Substitutions in a minibinder against ErpA

The target is the iron-sulfur cluster insertion protein ErpA from Wigglesworthia glossinidia brevipalpis.

Target sequence: MENNKLFNLKLTDLAKNKIKNLLKEEKNKNKKFRIYISGGGCNGFQYNFILDEKINKEDHLILFLDVEIVIDSISLQYLIGGVVDYKEELLESCFFVINPNAKTTCSCGTSFSI

Starting binder sequence: SDEEEEEYREQLAFLENAIDYYERYLKELEKSEGEQADNLRNLLRQAIAQKEFFAQERREFLERRAAQ

Backbone model:
Amino acid sequence: MENNKLFNLKLTDLAKNKIKNLLKEEKNKNKKFRIYISGGGCNGFQYNFILDEKINKEDHLILFLDVEIVIDSISLQYLIGGVVDYKEELLESCFFVINPNAKTTCSCGTSFSI
Amino acid sequence: SDEEEEEYREQLAFLENAIDYYERYLKELEKSEGEQADNLRNLLRQAIAQKEFFAQERREFLERRAAQ
Repeated sequence: MENNKLFNLKLTDLAKNKIKNLLKEEKNKNKKFRIYISGGGCNGFQYNFILDEKINKEDHLILFLDVEIVIDSISLQYLIGGVVDYKEELLESCFFVINPNAKTTCSCGTSFSI
Repeated sequence: SDEEEEEYREQLAFLENAIDYYERYLKELEKSEGEQADNLRNLLRQAIAQKEFFAQERREFLERRAAQ
């Protein structure tokens, strides 16, 4: 479990290794792993995980030893204190967030409310 | 511990490589992508500030260890 002390955000070893592998396989080395919040989902918000070459004005660079993640200022507020994890299952694999400040979370962990 | 010192070294090495990459990419973006270049300068400033922060943390850690 990697912990970023500057932002109080944690990244599990499974998630870290998956991010490293995704970036290693990516031919466009300008892409970064991005986490962002969007409207929608069953509880009003959802987490999204993409490789993105676009750099946004309010982006924060979040480090976990040898892994970097990019999160915009607004989305970061919904991630502070949480844990980014990854699960691999036979039919699907996904990143998800364990957020102790969320009042409700859907079954897959990608949708939440405050 | 020796593990903590190694983590500092690994983080600083990663940041040095990231900063070098960002500086090269910035030169490319400045040619054609002014808004993206501005946004990358902001990330570069953050990477440099984090490198300075962790370098100072490592120095303080080594000083505390040497004083024991």

All structures and outcomes described here are computed predictions rather than experimental measurements.

The predicted binding call for the binder substitutions F14->H + Y21->R is a slight gain over the starting design. In helix 1, F14 rests against target L63, D66, V67 and E68, whereas H14 packs against D66 and hydrogen bonds to its backbone and to E68. Binder R21 replaces the tyrosine's hydrogen bonds to target N30 and the K29 backbone with a salt bridge to target E68. Polar partners plausibly suit this acidic patch, though neither substitution is isolated. This variant becomes the working design.

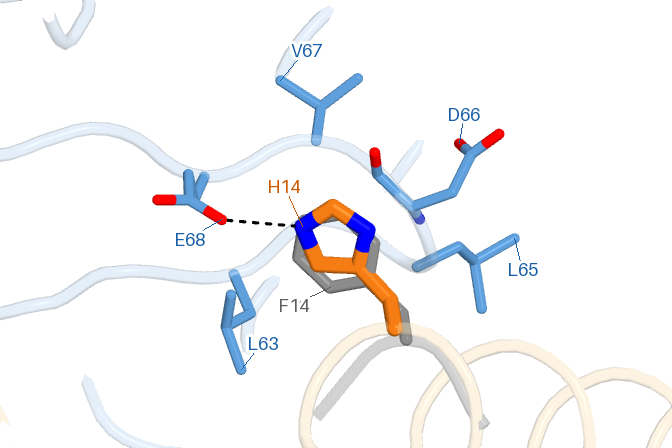
Binder F14->H near target L63, D66 and E68, with the old side chain gray, the new one orange and target residues blue. Dashes in these pictures mark polar contacts in a single prediction; only those that persist from model to model count as bonds in the text.

Here is the call for Y25->V: predicted binding is sharply down. Y25, in helix 1, lies against target N30 and hydrogen bonds to target E53, while valine only grazes N30. The hydrogen bond from binder Y22 to target E68 also disappears. Valine probably lacks the reach and polar tip this site favors, and the working design keeps Y25.

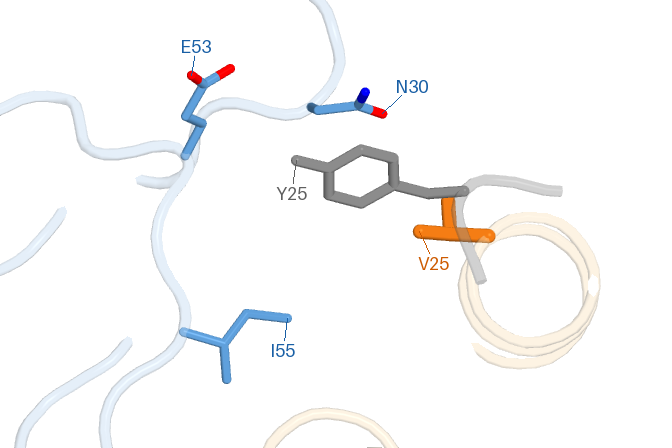
Binder Y25->V with target N30, E53 and I55.

Here H14->F + R21->Y + Q36->E greatly lowers predicted binding. The variant has no reliable placement on the target, so its contacts cannot be read. It amounts to the starting design with glutamate at position 36, where the working design's helix 2 glutamine touches target K54 and bonds to the I55 backbone. Since the starting design trails only slightly, Q36->E appears costly in this particular background. The variant is dropped.

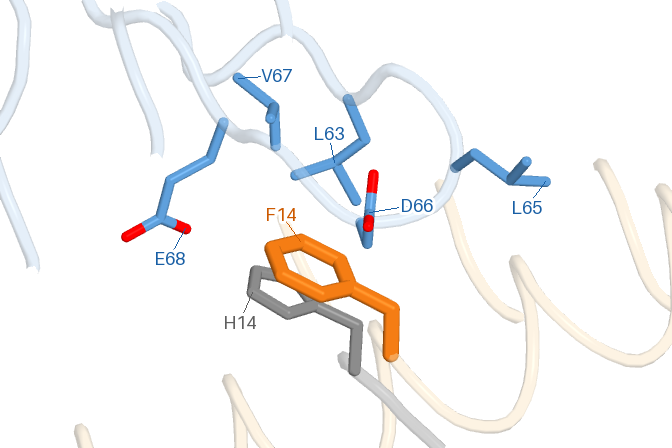
Binder H14->F with target L63, D66 and E68.

The substitution set Y25->A + Q36->E + D38->E is predicted to underperform the working design and is not kept. A25 gives up the contacts with target N30 and E53, and E36 those with target K54 and I55. Position 38, in helix 2, makes no lasting contact with either side chain. The loss probably comes from position 25, position 36 or both.

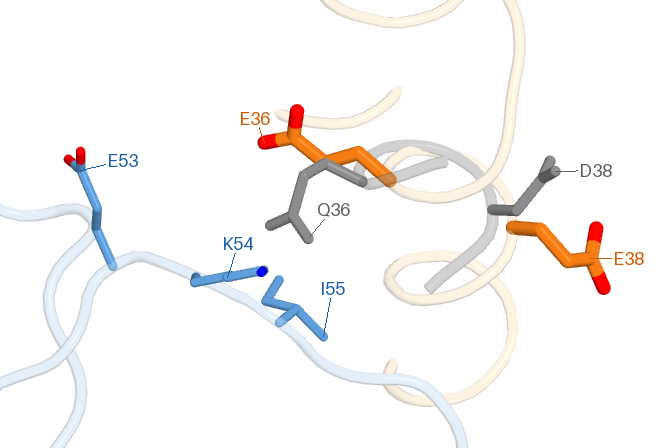
Binder Q36->E + D38->E with target E53, K54 and I55.

On the matter of E7->F + H14->R + A18->K, predicted binding suffers badly. In the working design these helix 1 positions face target L65, D66 and E68, with A18 only brushing the last. Positive charges might seem suited to the acidic residues, yet no dependable bound structure emerges. The added bulk may crowd this face, but no single substitution can be blamed, and none is kept.

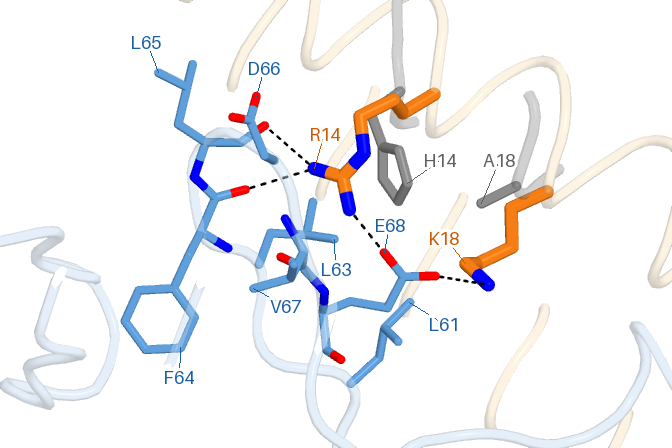
Binder H14->R + A18->K with target L63, L65, D66 and E68.

The computed binding call for H14->N is a loss. Asparagine packs against target L65 and D66 and bonds to the L65 backbone, but lacks histidine's hydrogen bonds to target E68 and the D66 backbone. The shorter side chain apparently makes a poor trade in this setting, so H14 stays.

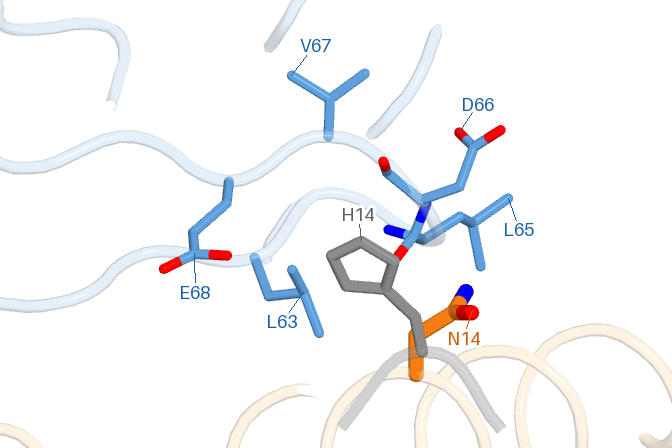
Binder H14->N with target L65, D66 and E68.

Here is the call for Q11->W + N42->Q + F54->V: predicted binding is about flat. W11, in helix 1, keeps the contact with target L65 and adds a hydrogen bond to the target L63 backbone. In helix 2, Q42 loses a bond to the target K57 backbone, and V54 loses the packing against target L6. Gains and losses may cancel, and the working design is unchanged.

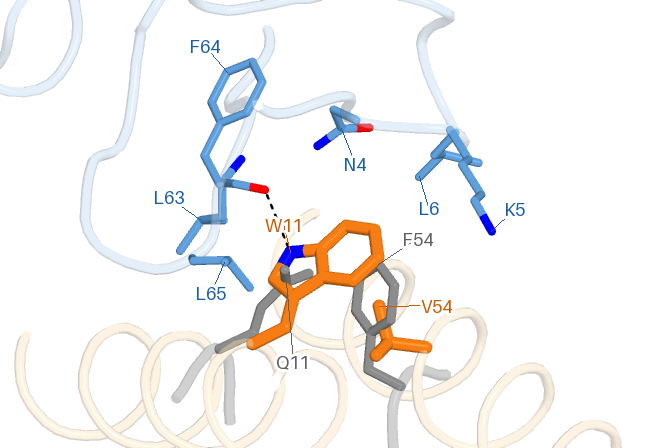
Binder Q11->W + F54->V with target L6, L63 and L65.

Here E33->D + Q46->F + R58->F lowers modelled binding steeply, and the set is rejected. Phenylalanine cannot make the hydrogen bonds that Q46, in helix 2, forms with the backbone of target D59 and L61. Binder E33, in a loop, and R58, in helix 2, have no persistent target contact to lose. The variant's placement is uncertain, so the contacts do not settle the cause.

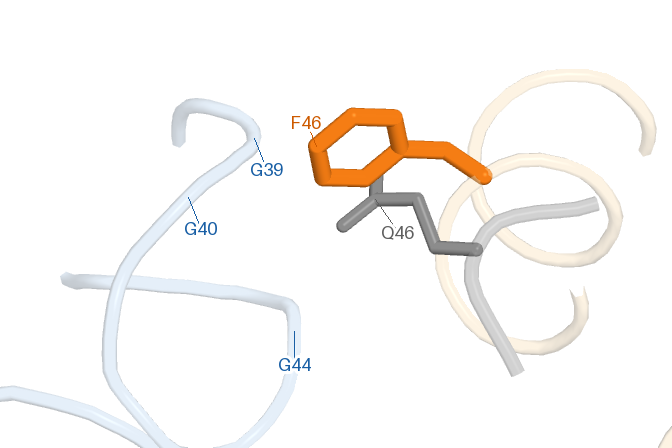
Binder Q46->F with target G39, G40 and G44, the old binder overlaid on the new pose.

The substitution Q46->F alone is predicted to slightly outperform the working design and is carried forward. The ring lies against target E58, D59 and H60, and this packing apparently makes up for the lost backbone hydrogen bonds. Elsewhere, binder Q50 gains contact with target F7, and binder H14 loses its bond to target E68. The preceding loss therefore seems to involve E33->D or R58->F, alone or in combination with the other substitutions.

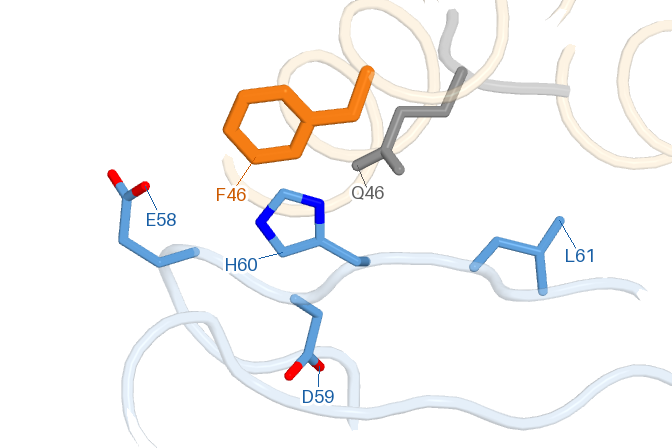
Binder Q46->F with target E58, D59, H60 and L61.

On the matter of Y25->K + N42->R, predicted binding suffers heavily, and the pair is discarded. In the working design, Y25 now only skims target N30 and I55, and N42 only skims target E58, yet the variant cannot be placed with confidence. Such light contacts do not explain the size of the loss. Repulsion from target lysines such as K32 and K57 is one possibility.

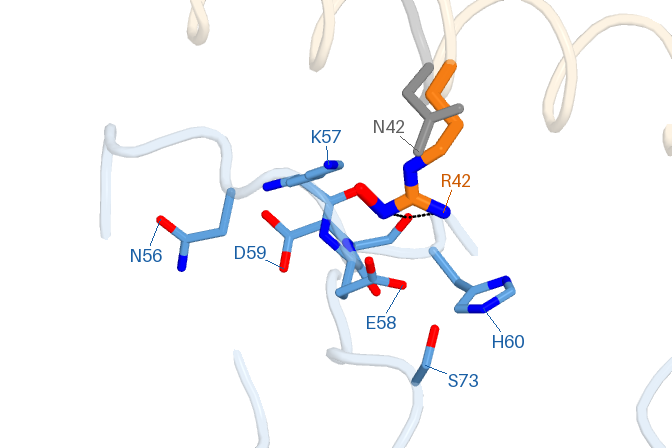
Binder N42->R with target N56, K57, E58 and D59.

The predicted binding call for E7->F + L43->V is a large loss. Binder E7 no longer has a stable target contact, whereas L43, in helix 2, sits against target L61. That makes L43->V the likelier cause, although the variant yields no trustworthy complex to inspect. Neither substitution is retained.

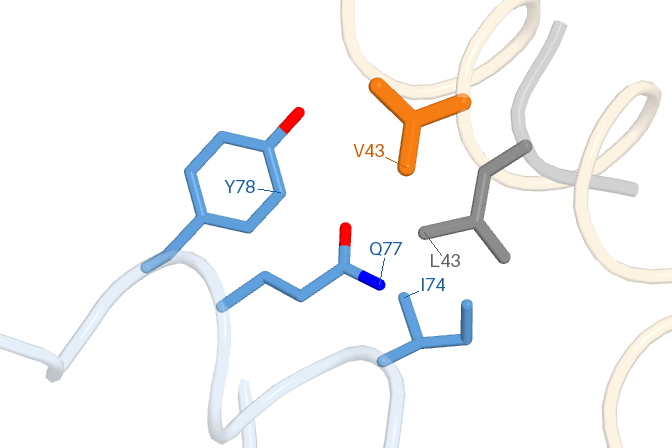
Binder L43->V with target I74, Q77 and Y78, the old binder overlaid on the new pose.

Here is the call for L43->V alone: predicted binding is far down. Again no reliable placement is found, so this substitution is sufficient for a large loss. Valine is shorter than leucine and less favorable in a helix, and it probably cannot maintain the hydrophobic contact with target L61. The working design keeps L43.

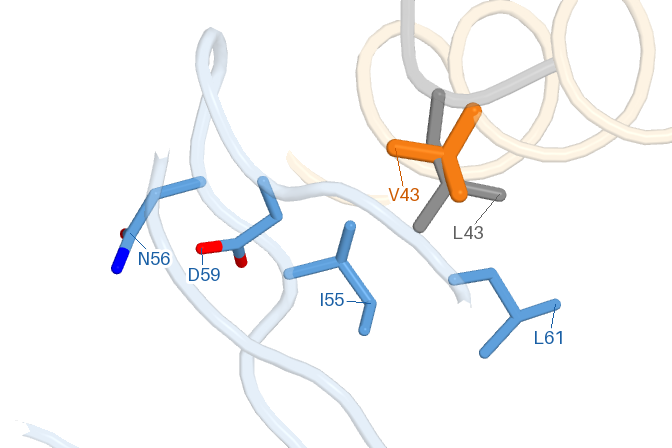
Binder L43->V with target I55, D59 and L61.

Here Q36->E + L40->I keeps predicted binding roughly steady. I40, in helix 2, packs against target I55 as leucine does, while E36 loses the bond to that residue's backbone. Binder Y22 exchanges its bond to target E68 for contact with I55, and binder Q11 and N42 gain hydrogen bonds to the target L65 backbone and E58, respectively. These may compensate, suggesting that the cost of E36 depends on its background. The pair is not adopted.

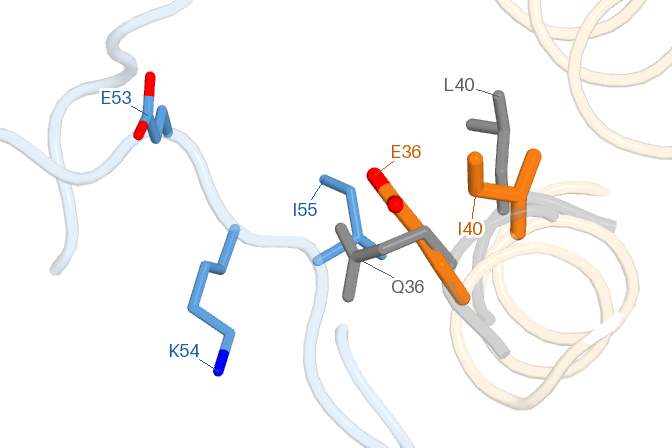
Binder Q36->E + L40->I with target E53, K54 and I55.

The substitution H14->N, now made alongside F46, is predicted to roughly match the working design. Histidine here rests against target L65 and D66, while asparagine touches L65 and bonds to its backbone. Histidine's earlier hydrogen bonds are already absent, which may explain why replacing it now costs little. H14 is retained.

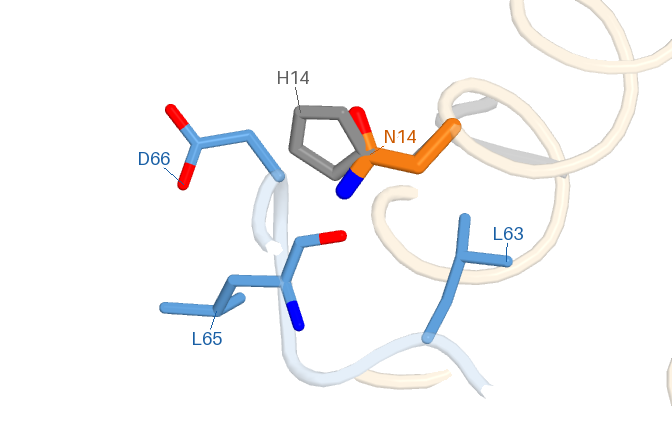
Binder H14->N with target L63, L65 and D66.

On the matter of H14->R, predicted binding suffers. Arginine keeps the packing against target L65, bonds to its backbone and forms a salt bridge with target D66. These favorable-looking contacts do not explain the result, although ordering and desolvating a long charged side chain may cost more than they return. The substitution is not kept.

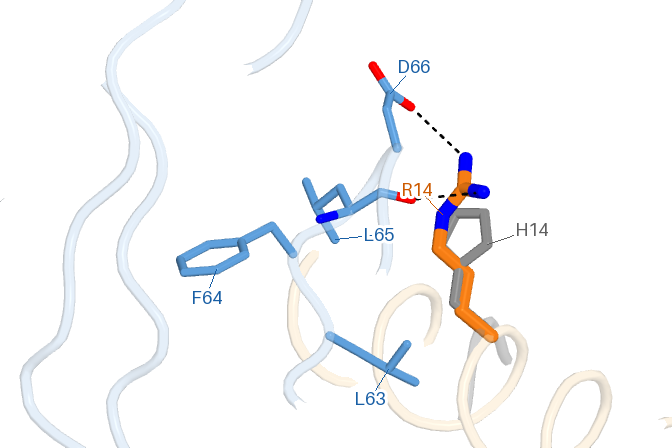
Binder H14->R with target L63, F64, L65 and D66.

The predicted binding call for A49->L + F54->Y + R64->K is a gain. All lie in helix 2, but only position 54 contacts the target consistently. F54 packs against target L6, whereas Y54 lies along target K5 and hydrogen bonds to its backbone, presumably through the added hydroxyl. Binder Y8 also gains contact with target K5, and binder A18 with target L63. Tyrosine offers the most direct explanation, but it is not isolated, and L49 or K64 could act through the binder's fold. The whole set enters the working design.

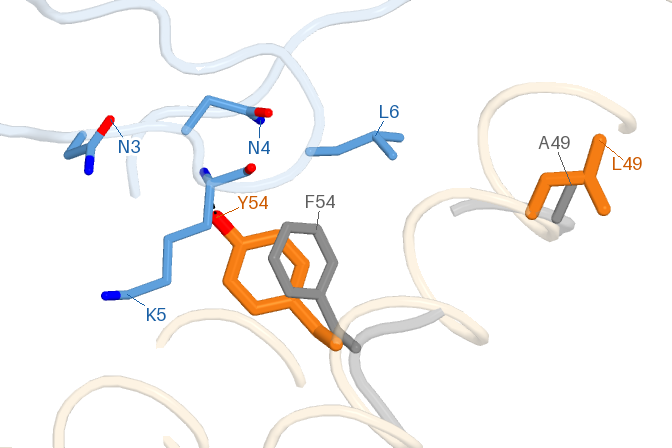
Binder F54->Y + A49->L with target N3, N4, K5 and L6.

Here is the call for H14->F + Y25->R: predicted binding is down. F14 touches target L65 and D66 just as histidine does. R25 gains a hydrogen bond to target N30 but brings its positive charge close to target K32, and the recently gained contacts of binder Y8 and A18 disappear. Repulsion is a plausible cause, though F14 may contribute. The variant is set aside.

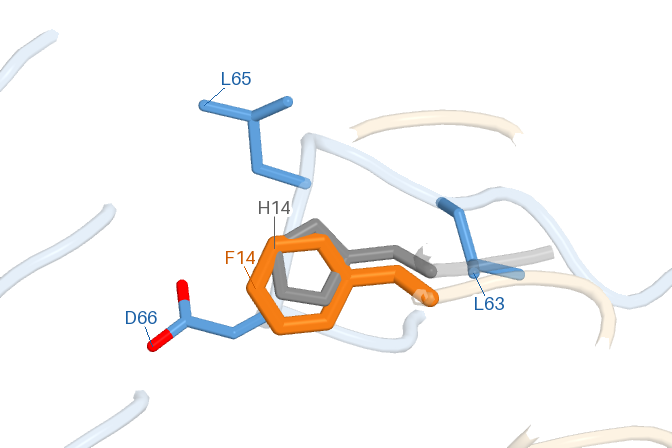
Binder H14->F with target L63, L65 and D66.

The best design overall carries F14->H + Y21->R + Q46->F + A49->L + F54->Y + R64->K. It is predicted to bind far better than the starting design, and its interface is modelled with confidence.

Final binder sequence: SDEEEEEYREQLAHLENAIDRYERYLKELEKSEGEQADNLRNLLRFAILQKEFYAQERREFLEKRAAQ

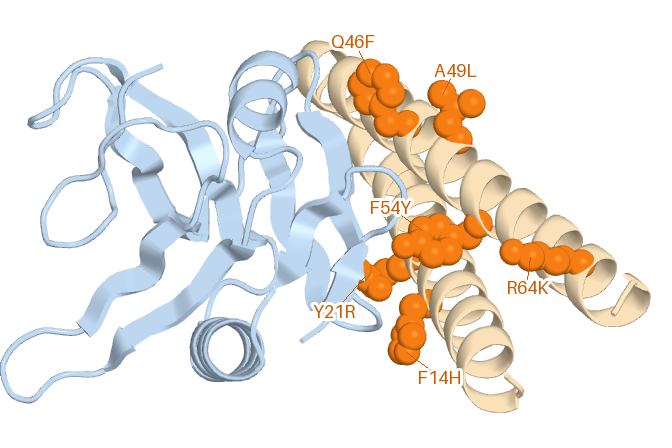
The final complex, with the target pale blue, the binder pale orange and side chains that differ from the start as orange spheres.

The predictions favor a binder that covers the hydrophobic target residues I55, L61 and L63 and hydrogen bonds to the backbone around them. In helix 2, the clearest requirement is leucine at position 43, against target L61. Position 40 appears to accept leucine or isoleucine against target I55, while the amides of binder Q36, N39 and Q50 supply bonds to the target backbone. Aromatic side chains are favored at position 46, over target E58 to H60, and probably at position 54, where tyrosine joins binder F53 beside target K5.

In helix 1, the favored arrangement has Q11, L15 and A18 against target L63, R21 and Y22 paired with target E68, and tyrosine at position 25. Position 14 suits a moderately sized polar residue, preferably histidine, with asparagine tolerated alongside F46. The roles of binder L15, Y22, N39, Q50 and F53 rest on modelled contacts alone, since none is varied.

The predictions disfavor valine at binder positions 25 and 43 and arginine at position 14. Combined substitutions also argue, less firmly, against a positive charge at position 25 and against glutamate at position 36 in some backgrounds.